Nanobody substitutions against an AbrB/MazE/SpoVT family protein

The target is an AbrB/MazE/SpoVT family DNA-binding domain-containing protein from Bacteroidota.

Target sequence: MKIRISGNSVRLRLSQSEVLHFVSQGLVSDECHFGNEKLTYQIAQYNGNEIVASLTGQTISVQVPENLAAHWDTDTRVGFDGRMANGLFILIEKDFQCLKPRPNEDESDLFPNPQAECGDHD

Starting nanobody, numbered sequentially along the chain: QVQLVESGGGLVQPGGSLRLSCAASGFTFSNYYMAWFRQAPGKEREGVSWLSLSGAYATYVDSVKDRFTISRHNANNTVYLQMNMLKPEDTAIYYCAALFSYDGLDDEDYYDYWGQGTQVTVSS

Modelled complex:
């Protein structure tokens, strides 16, 4: 799972297997290790009405309403976004293959890019 | 066929207001980031404003901050740019653009679809 923090914003990108796990199990978590300490970042389904995020200790938690998360693994939605009252922007996306693949990046578990189906190559 | 069609441009006096509209068709509008770009005569095209998939979050180039407001109505496949307190330096062709959800939001080379542009002229 990829995380990007830029100013007052948090962005998560999930691979195909991570989206499937999030929808079916309700939680995807990942870690970044700083020696003896770690940053945890996670996305969870919850019984609420809004996309929210929190920082508790060294854990970034993003919560998505269950009804919004339902069927995301099989439908065409690319993601969700929301904004908290404090101005925090939250974006959650399917992680799509690049049109120009990066060297040494494994994209085999990423979503097919719909632009790769466009063009005059008949 | 994918189309982005801008409208609402024209001639306005300094301090005036215009509202640009961009009607989208031929793609799933709610799956695309929407942006406005502009190109002044003899200048490179520059980003003006960027809008999230739901419209919940917008960013602006510093020169238009607090004067311009981007919005979208996903049910009508339309993005808007409200331009207030217009200045002569806002004179440009304004383009609507759509980006599929990935990195490159601030890089025009990554934008998938472009409109033909609408002329905005700010002159006394």
């Amino acid at each position: 799972m990829k995380i990007r923090i830029s100013g007052n914003s948090v962005r998560l990108r999930l691979s195909q297997s991570e989206v499937l796990h999030f929808v079916s199990q309700g939680l995807v978590s990942d870690e970044c290790h700083f020696g003896n300490e770690k940053l945890t970042y996670q996305i969870a389904q919850y019984n609420g009405n809004e996309i929210v995020a929190s920082l508790t200790g060294q854990t970034i938690s993003v919560q998505v309403p269950e009804n919004l998360a339902a069927h995301w693994d099989t439908d065409t939605r690319v993601g969700f976004d929301g904004r908290m009252a404090n101005g925090l922007f939250i974006l959650i996306e399917k992680d799509f293959q690049c049109l120009k693949p990066r060297p040494n990046e494994d994209e085999s578990d990423l979503f097919p890019n719909p632009q790769a189906e466009c063009g005059d190559h008949d | 066929q994918v189309q982005l069609v801008e409208s609402g441009g024209g001639l306005v006096q300094p301090g005036g207001s215009l509202r640009l509209s961009c009607a989208a068709s031929g793609f799933t509008f709610s799956n695309y980031y929407m942006a406005w770009f502009r190109q002044a005569p003899g200048k490179e095209r520059e980003g003006v404003s960027w809008l999230s998939l739901s419209g919940a979050y917008a960013t602006y180039v510093d020169s238009v901050k607090d004067r311009f407001t981007i919005s979208r109505h996903n049910a009508n496949n339309t993005v808007y740019l409200q331009m207030n307190m217009l200045k002569p330096e806002d004179t440009a062709i304004y383009y609507c653009a759509a980006l599929f959800s990935y990195d490159g939001l601030d890089d025009e080379d990554y934008y998938d679809y472009w409109g033909q542009g609408t002329q905005v002229t700010v002159s006394s």

All structures and changes in binding described here are computed predictions, and none has been confirmed by measurement.

The first candidate carries Tyr102→Ser in the binder's CDR3. All told, this variant is predicted to bind the target much more strongly. The tyrosine only grazes the target's Arg11 and Glu93, whereas the serine hydrogen-bonds to both and to Arg13. The binder's neighbouring Ser101 also gains a hydrogen bond to Arg13. A small hydroxyl group, able to donate and accept hydrogen bonds, seems well suited to this patch of mixed charge. This design becomes the baseline.

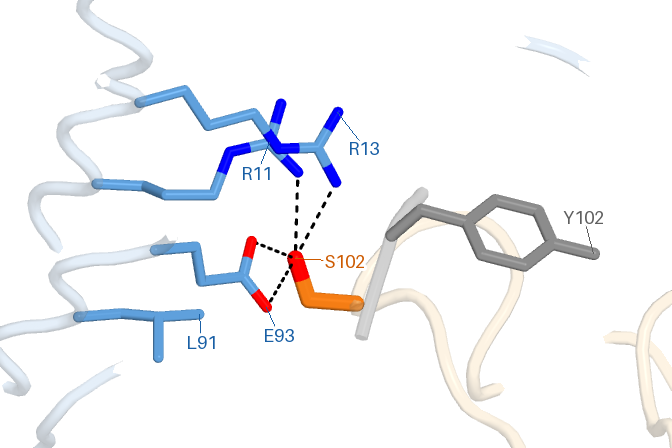
Tyr102→Ser near the target's Arg11, Arg13 and Glu93, with the old binder laid onto the new pose, the old side chain gray, the new one orange and target residues blue. Dashes in these pictures mark polar contacts in a single prediction; a bond that most other predictions lack is treated as absent in the text.

Swapping in Tyr33→Phe, in CDR1, is expected to make the nanobody a stronger binder. Both rings pack against the target's Leu91, but phenylalanine lacks the hydroxyl that bonds to Glu93. Elsewhere, the binder's Ala56 and Tyr57 settle against the target's Gly82 and Arg83, while Ser101 loses its bond to Arg13. Hydrophobic packing may matter more here than the hydroxyl, particularly with the binder's Ser102 already serving Glu93. Phe33 joins the baseline.

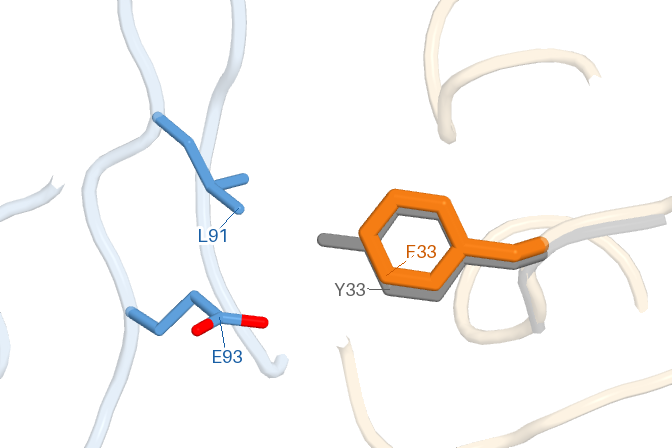
Tyr33→Phe beside the target's Leu91 and Glu93.

Tyr113→Pro, at the end of CDR3, probably gives a much worse binder. The tyrosine hydrogen-bonds to the target's Gln115, and the proline has no lasting contact with the target. The binder's Ala56 also comes away from Gly82. Proline restricts the backbone and has no amide hydrogen, so the cost may lie in the shape of the loop more than in the missing bond. The baseline keeps Tyr113.

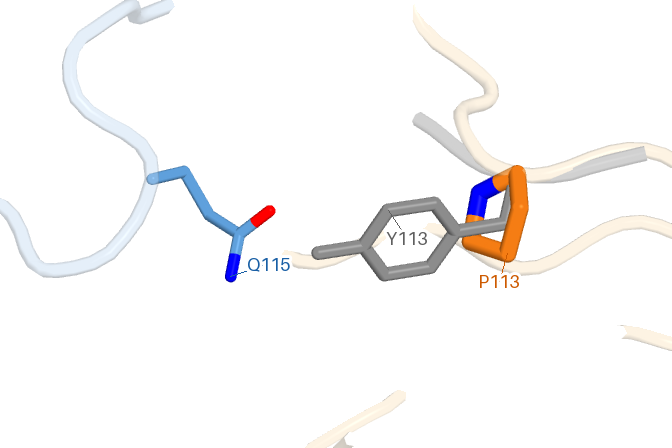
Tyr113→Pro with the target's Gln115.

With Leu53→Tyr included in CDR2, the binder is predicted to underperform the baseline by a wide margin. The backbone hydrogen bond to the target's Asp81 survives, and the tyrosine adds packing on Leu91 and Glu93 and a hydrogen bond to Glu93. The binder's Ser101 and Ser102 gain bonds too. However, its Tyr57 leaves the target's Arg83, and its Asp103 loses the salt bridge to Arg4. The larger ring may make its new contacts at the expense of the wider fit. Leu53 stays.

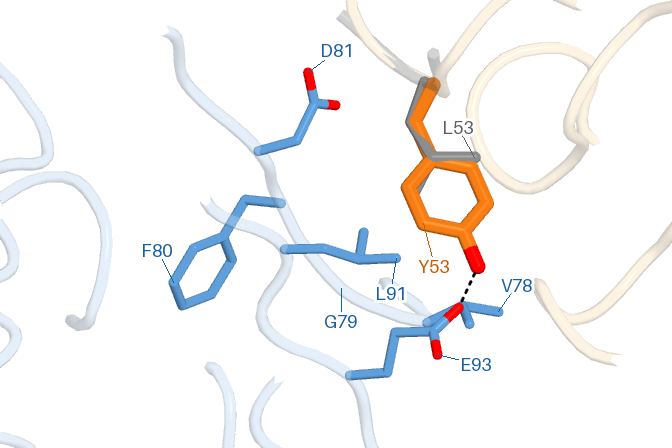
Leu53→Tyr among the target's Val78, Asp81, Leu91 and Glu93.

All told, the Asp103→Ile variant in CDR3 binds much more weakly in the prediction. The aspartate forms salt bridges with the target's Arg4, Arg11 and Arg13, while isoleucine merely rests against Arg13. A hydrocarbon side chain cannot balance this cluster of positive charge, which is the likely reason for the drop. The baseline retains Asp103.

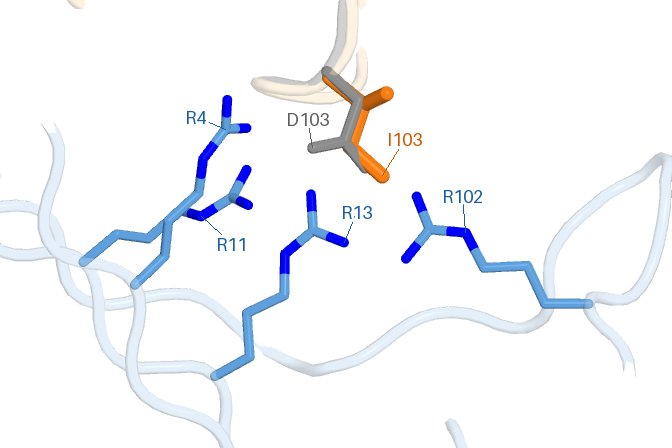
Asp103→Ile facing the target's Arg4, Arg11 and Arg13.

Swapping in Asn31→Leu, Ser54→His and Asp103→Gln together is expected to leave a far weaker binder. The variant cannot be placed reliably on the target, so its contacts are unknown. In the baseline, Asn31 in CDR1 hydrogen-bonds to the backbone of the target's Thr76 and Val78, Ser54 in CDR2 bonds to Asp81, and Asp103 pairs with the arginines. Leucine cannot make side-chain hydrogen bonds, histidine is bulkier than serine, and glutamine is uncharged. Any of these could contribute, and none is carried forward.

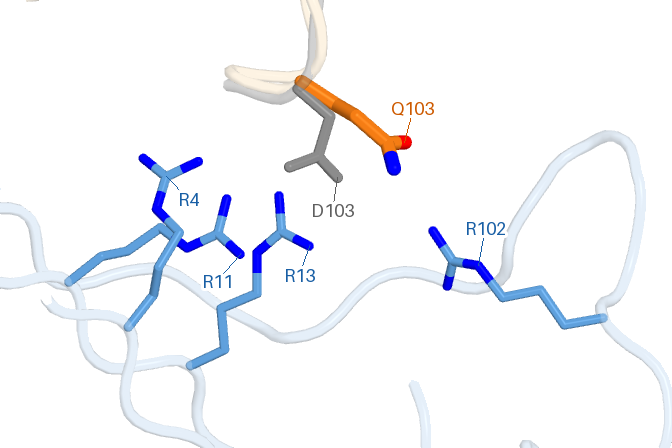
Asp103→Gln near the target's Arg4, Arg11 and Arg13, with the variant laid onto the earlier design's pose.

Ser102→Tyr, which restores the starting residue in CDR3, is probably a neutral change for binding. The serine's hydrogen bonds to the target's Arg11, Arg13 and Glu93 give way to ring packing on Arg11, Phe89 and Leu91, and the binder's Ala56 loses touch with Gly82. This tyrosine is better seated than in the starting design, possibly because position 33 is now phenylalanine. Its packing may offset the lost bonds, which suggests that serine's advantage depends on its surroundings. The baseline keeps Ser102.

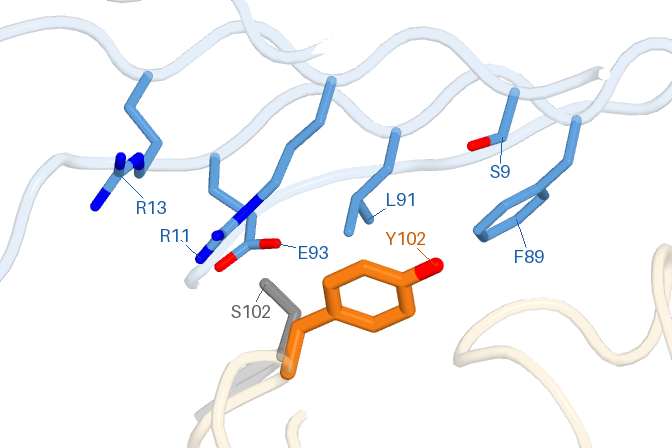
Ser102→Tyr with the target's Arg11, Arg13, Phe89, Leu91 and Glu93.

With Leu99→Ser, Phe100→Leu and Asp103→Ile included in CDR3, the binder is predicted to fall far short of the baseline, and no dependable pose emerges. Leu99 has no persistent target contact in the baseline, while Phe100 lies against the target's Val78, Phe96 and Pro114, a hydrophobic patch that leucine might fill less well. Asp103→Ile is already very unfavourable alone, so the result says little about the other substitutions. All are dropped.

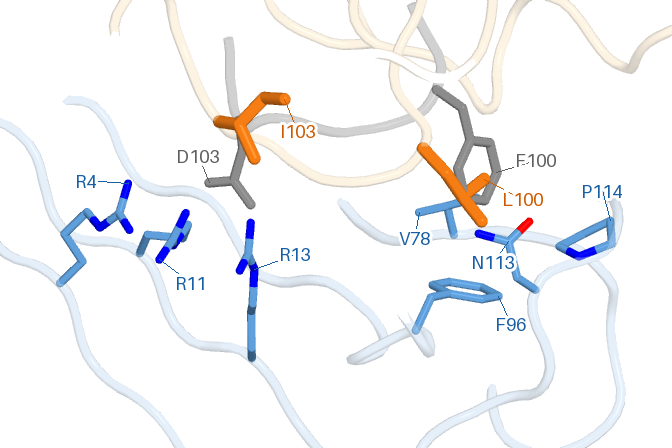
Phe100→Leu and Asp103→Ile with the target's Val78, Phe96, Pro114, Arg4, Arg11 and Arg13.

All told, the Ser102→Pro variant is computed to bind much more weakly. Proline sits against the target's Arg11 and Glu93 but makes none of the serine's hydrogen bonds. It also lacks the broad packing by which tyrosine seems to compensate, and its rigid backbone may distort CDR3. Ser102 remains.

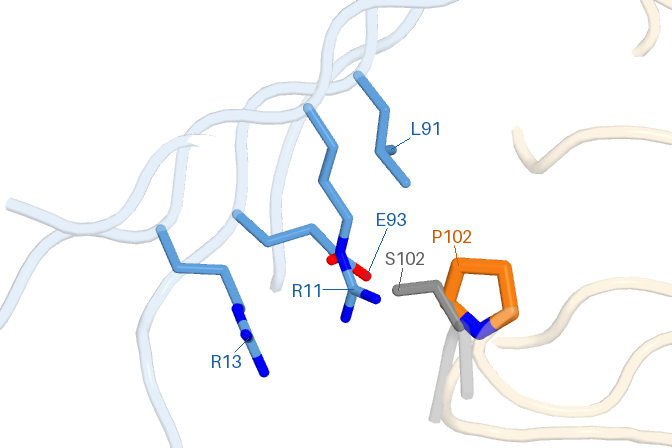
Ser102→Pro beside the target's Arg11, Arg13 and Glu93.

Swapping in Ser52→Asn, in CDR2, is expected to weaken binding greatly. The serine hydrogen-bonds to the target's Asp81 and lies against Phe89, whereas the variant has no trustworthy pose from which to read contacts. Asparagine is also polar and only modestly larger, so this site may be strict about both size and hydrogen-bond geometry. The baseline is unchanged.

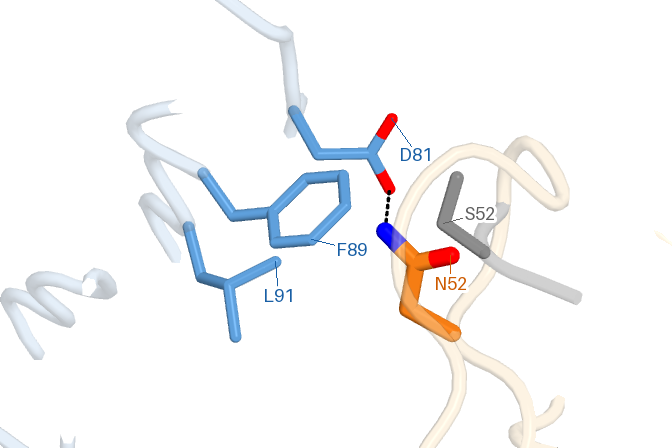
Ser52→Asn near the target's Asp81, Phe89 and Leu91.

Leu53→Val, in CDR2, probably makes a much worse binder. The backbone bond to the target's Asp81 persists. The binder's Ser101 gains a bond to Arg13, and its Ala56 loses contact with Gly82. These small shifts do not explain so large a drop. Since both a larger and a smaller side chain fare badly, leucine's particular shape may help to position the loop, and it is kept.

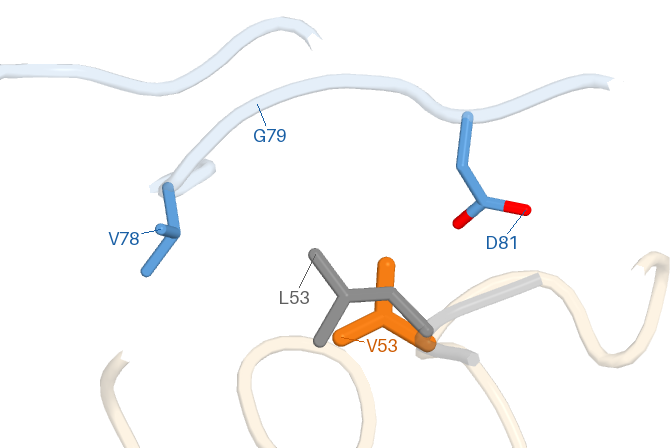
Leu53→Val alongside the target's Val78, Gly79 and Asp81.

With Ser52→Arg, Leu53→Tyr and Tyr57→Val included in CDR2, the binder is predicted to trail the baseline badly, and its position on the target is uncertain. The substitutions replace the serine that bonds to the target's Asp81, the leucine beside it, and the ring that covers Arg83 and Phe89. Arginine could in principle pair with Asp81 but may be too long for the space. Leu53→Tyr is strongly unfavourable by itself, so the other effects cannot be separated. None is adopted.

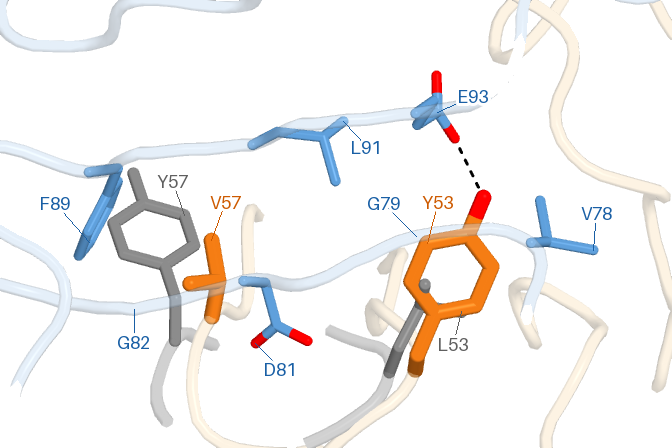
Leu53→Tyr and Tyr57→Val with the target's Asp81, Phe89, Leu91 and Glu93.

All told, the variant combining Ser101→Asp, Tyr110→Glu and Tyr113→Ile in CDR3 is predicted to bind more strongly. Ser101 only brushes the target's Arg13, whereas Asp101 forms a salt bridge with it. Position 110 holds no steady contact before or after. Ile113 gives up the tyrosine's hydrogen bond to the target's Gln115, and the binder's Tyr32 loses its own, but its Asp112 now bonds to that glutamine.

Extra negative charge beside the arginines is a plausible source of the gain, although no variant isolates it. The result also suggests that the bond from Tyr113 is dispensable, consistent with proline's earlier cost arising from the backbone. All three substitutions enter the baseline.

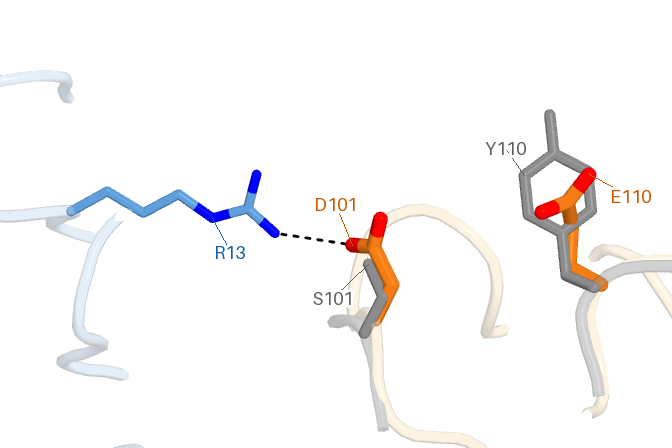
Ser101→Asp and Tyr110→Glu, shown with the target's Arg13.

Swapping in Tyr57→Leu, in CDR2, is expected to leave a weaker binder. Leucine packs on the target's Arg83 and Phe89, just as tyrosine does, and the hydrogen bond to Gln115 passes from the binder's Asp112 back to Tyr32. The contact partners alone do not account for the loss, but a flat aromatic ring probably suits an arginine and a phenylalanine better than a branched aliphatic group. Tyr57 stays.

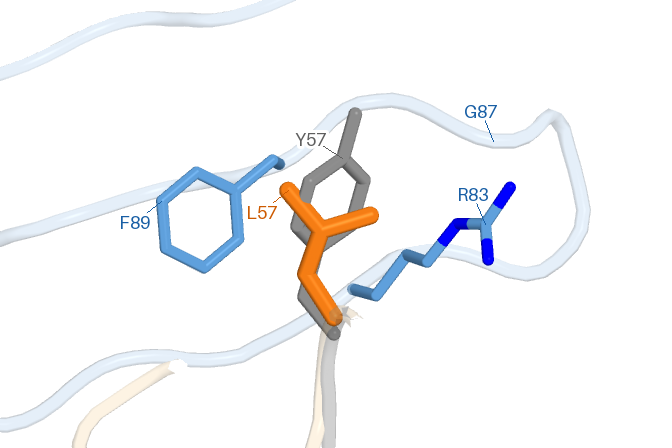
Tyr57→Leu near the target's Arg83, Gly87 and Phe89.

Ser52→Tyr, in CDR2, probably yields a far worse binder. The tyrosine still packs on the target's Phe89, but the hydrogen bond to Asp81 is gone. Its hydroxyl lies much farther from the backbone than serine's and apparently cannot do the same job. Together with the asparagine result, this points to a need for a very short donor. The baseline keeps Ser52.

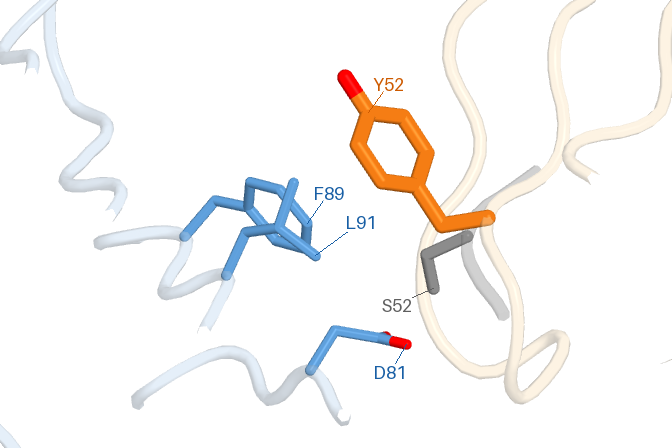
Ser52→Tyr with the target's Asp81, Phe89 and Leu91.

With Phe33→Tyr, Ser52→Asp and Asp101→Trp included, the binder is predicted to underperform the baseline severely, and modelling finds no convincing pose. Tyr33 reverses an earlier favourable substitution beside the target's Leu91. Asp52 would put a negative charge next to the target's Asp81, and Trp101 removes the charge that pairs with Arg13. Each is a plausible liability, but their shares are unknown. The baseline stands.

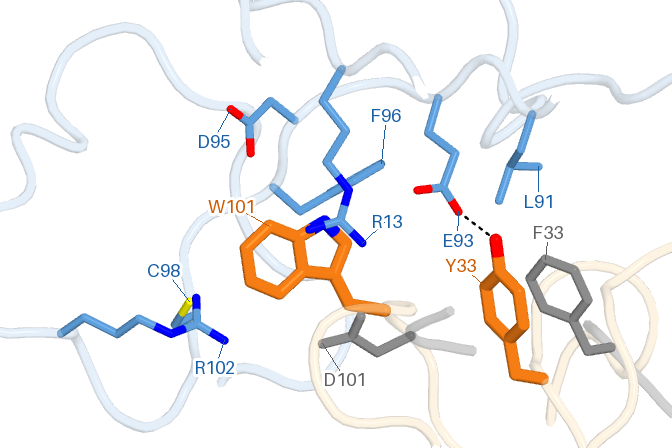
Asp101→Trp and Phe33→Tyr with the target's Arg13, Leu91, Glu93 and Phe96.

All told, the Ser102→Ala variant in CDR3 is computed to bind more weakly. Removing the hydroxyl ends the hydrogen bonds to the target's Arg11, Arg13 and Glu93, leaving only glancing contact with Arg11, Leu91 and Glu93. Small size is therefore unlikely to be enough. The position seems to reward either serine's bonds or the extensive packing that tyrosine can offer. Ser102 is retained.

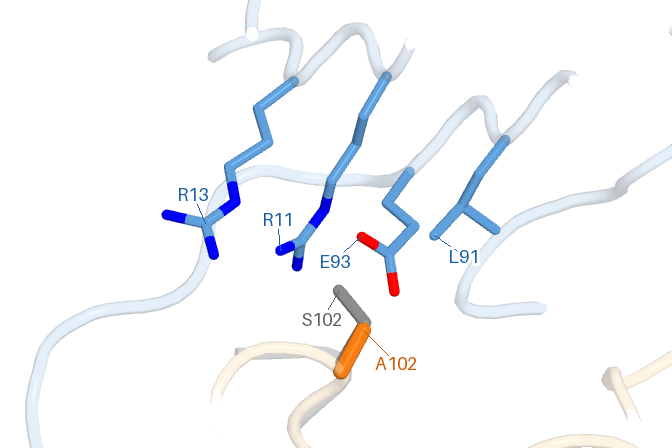
Ser102→Ala among the target's Arg11, Arg13, Leu91 and Glu93.

Swapping in Tyr57→Arg, in CDR2, is expected to leave a much weaker binder. Arginine keeps contact with the target's Phe89 but not with Arg83. The pose shifts, and the binder's Phe100 comes away from Gln115. Like leucine, arginine lacks the aromatic ring, and repulsion from the target's Arg83 may explain why it costs more. Tyr57 is kept.

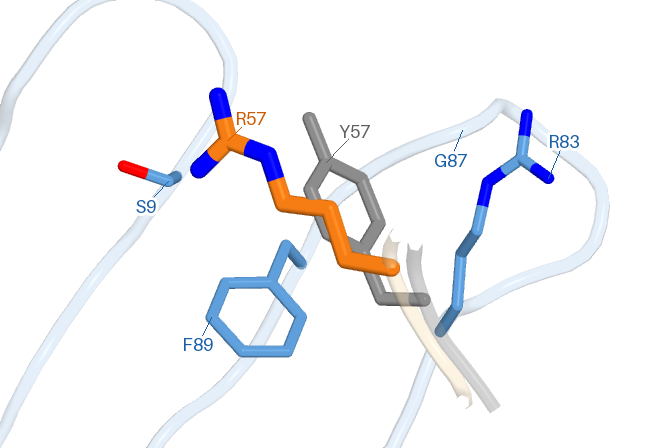
Tyr57→Arg near the target's Arg83, Gly87 and Phe89.

The best design overall carries Tyr33→Phe, Ser101→Asp, Tyr102→Ser, Tyr110→Glu and Tyr113→Ile. It is predicted to bind much more strongly than the starting nanobody, with a confidently modelled interface.

Final sequence: QVQLVESGGGLVQPGGSLRLSCAASGFTFSNYFMAWFRQAPGKEREGVSWLSLSGAYATYVDSVKDRFTISRHNANNTVYLQMNMLKPEDTAIYYCAALFDSDGLDDEDEYDIWGQGTQVTVSS

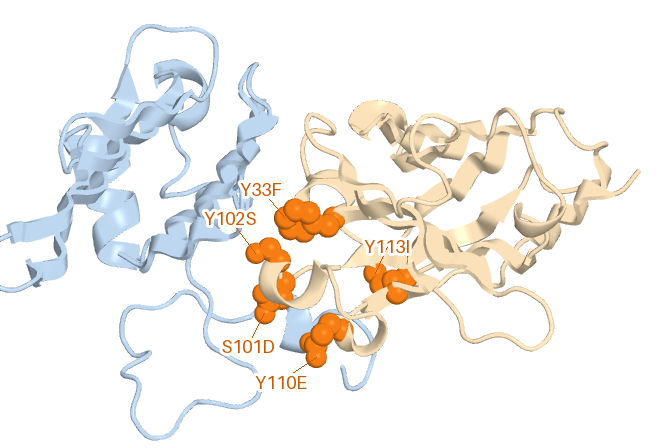
The whole final complex, with the target pale blue, the binder pale orange and the side chains that differ from the start as orange spheres.

Against this target, the predictions favour an acidic, hydrogen-bonding stretch of CDR3 facing the strand residues Arg4, Arg11, Arg13 and Glu93. The binder's Asp103 has the clearest support as a charge partner, while the case for Asp101 rests on a combined change. Between them, Ser102 supplies a compact hydroxyl, though tyrosine does about as well when tried alongside Phe33.

In CDR2, the predictions favour a small serine at 52 bonding to the target's Asp81, leucine at 53, and an aromatic ring at 57 over the target's Arg83 and Phe89. In CDR1, they prefer phenylalanine at 33 against the target's Leu91. The binder's Asn31, Ser54, Phe100 and Asp112 also carry the modelled interface, with Phe100 covering the target's Val78, Phe96 and Pro114 and Asp112 bonding to Gln115, but none is tested alone.

The predictions disfavour anything larger than serine at binder position 52, tyrosine or valine at 53, leucine or especially arginine at 57, alanine at 102, proline at 102 or 113, and a hydrophobic side chain in place of Asp103.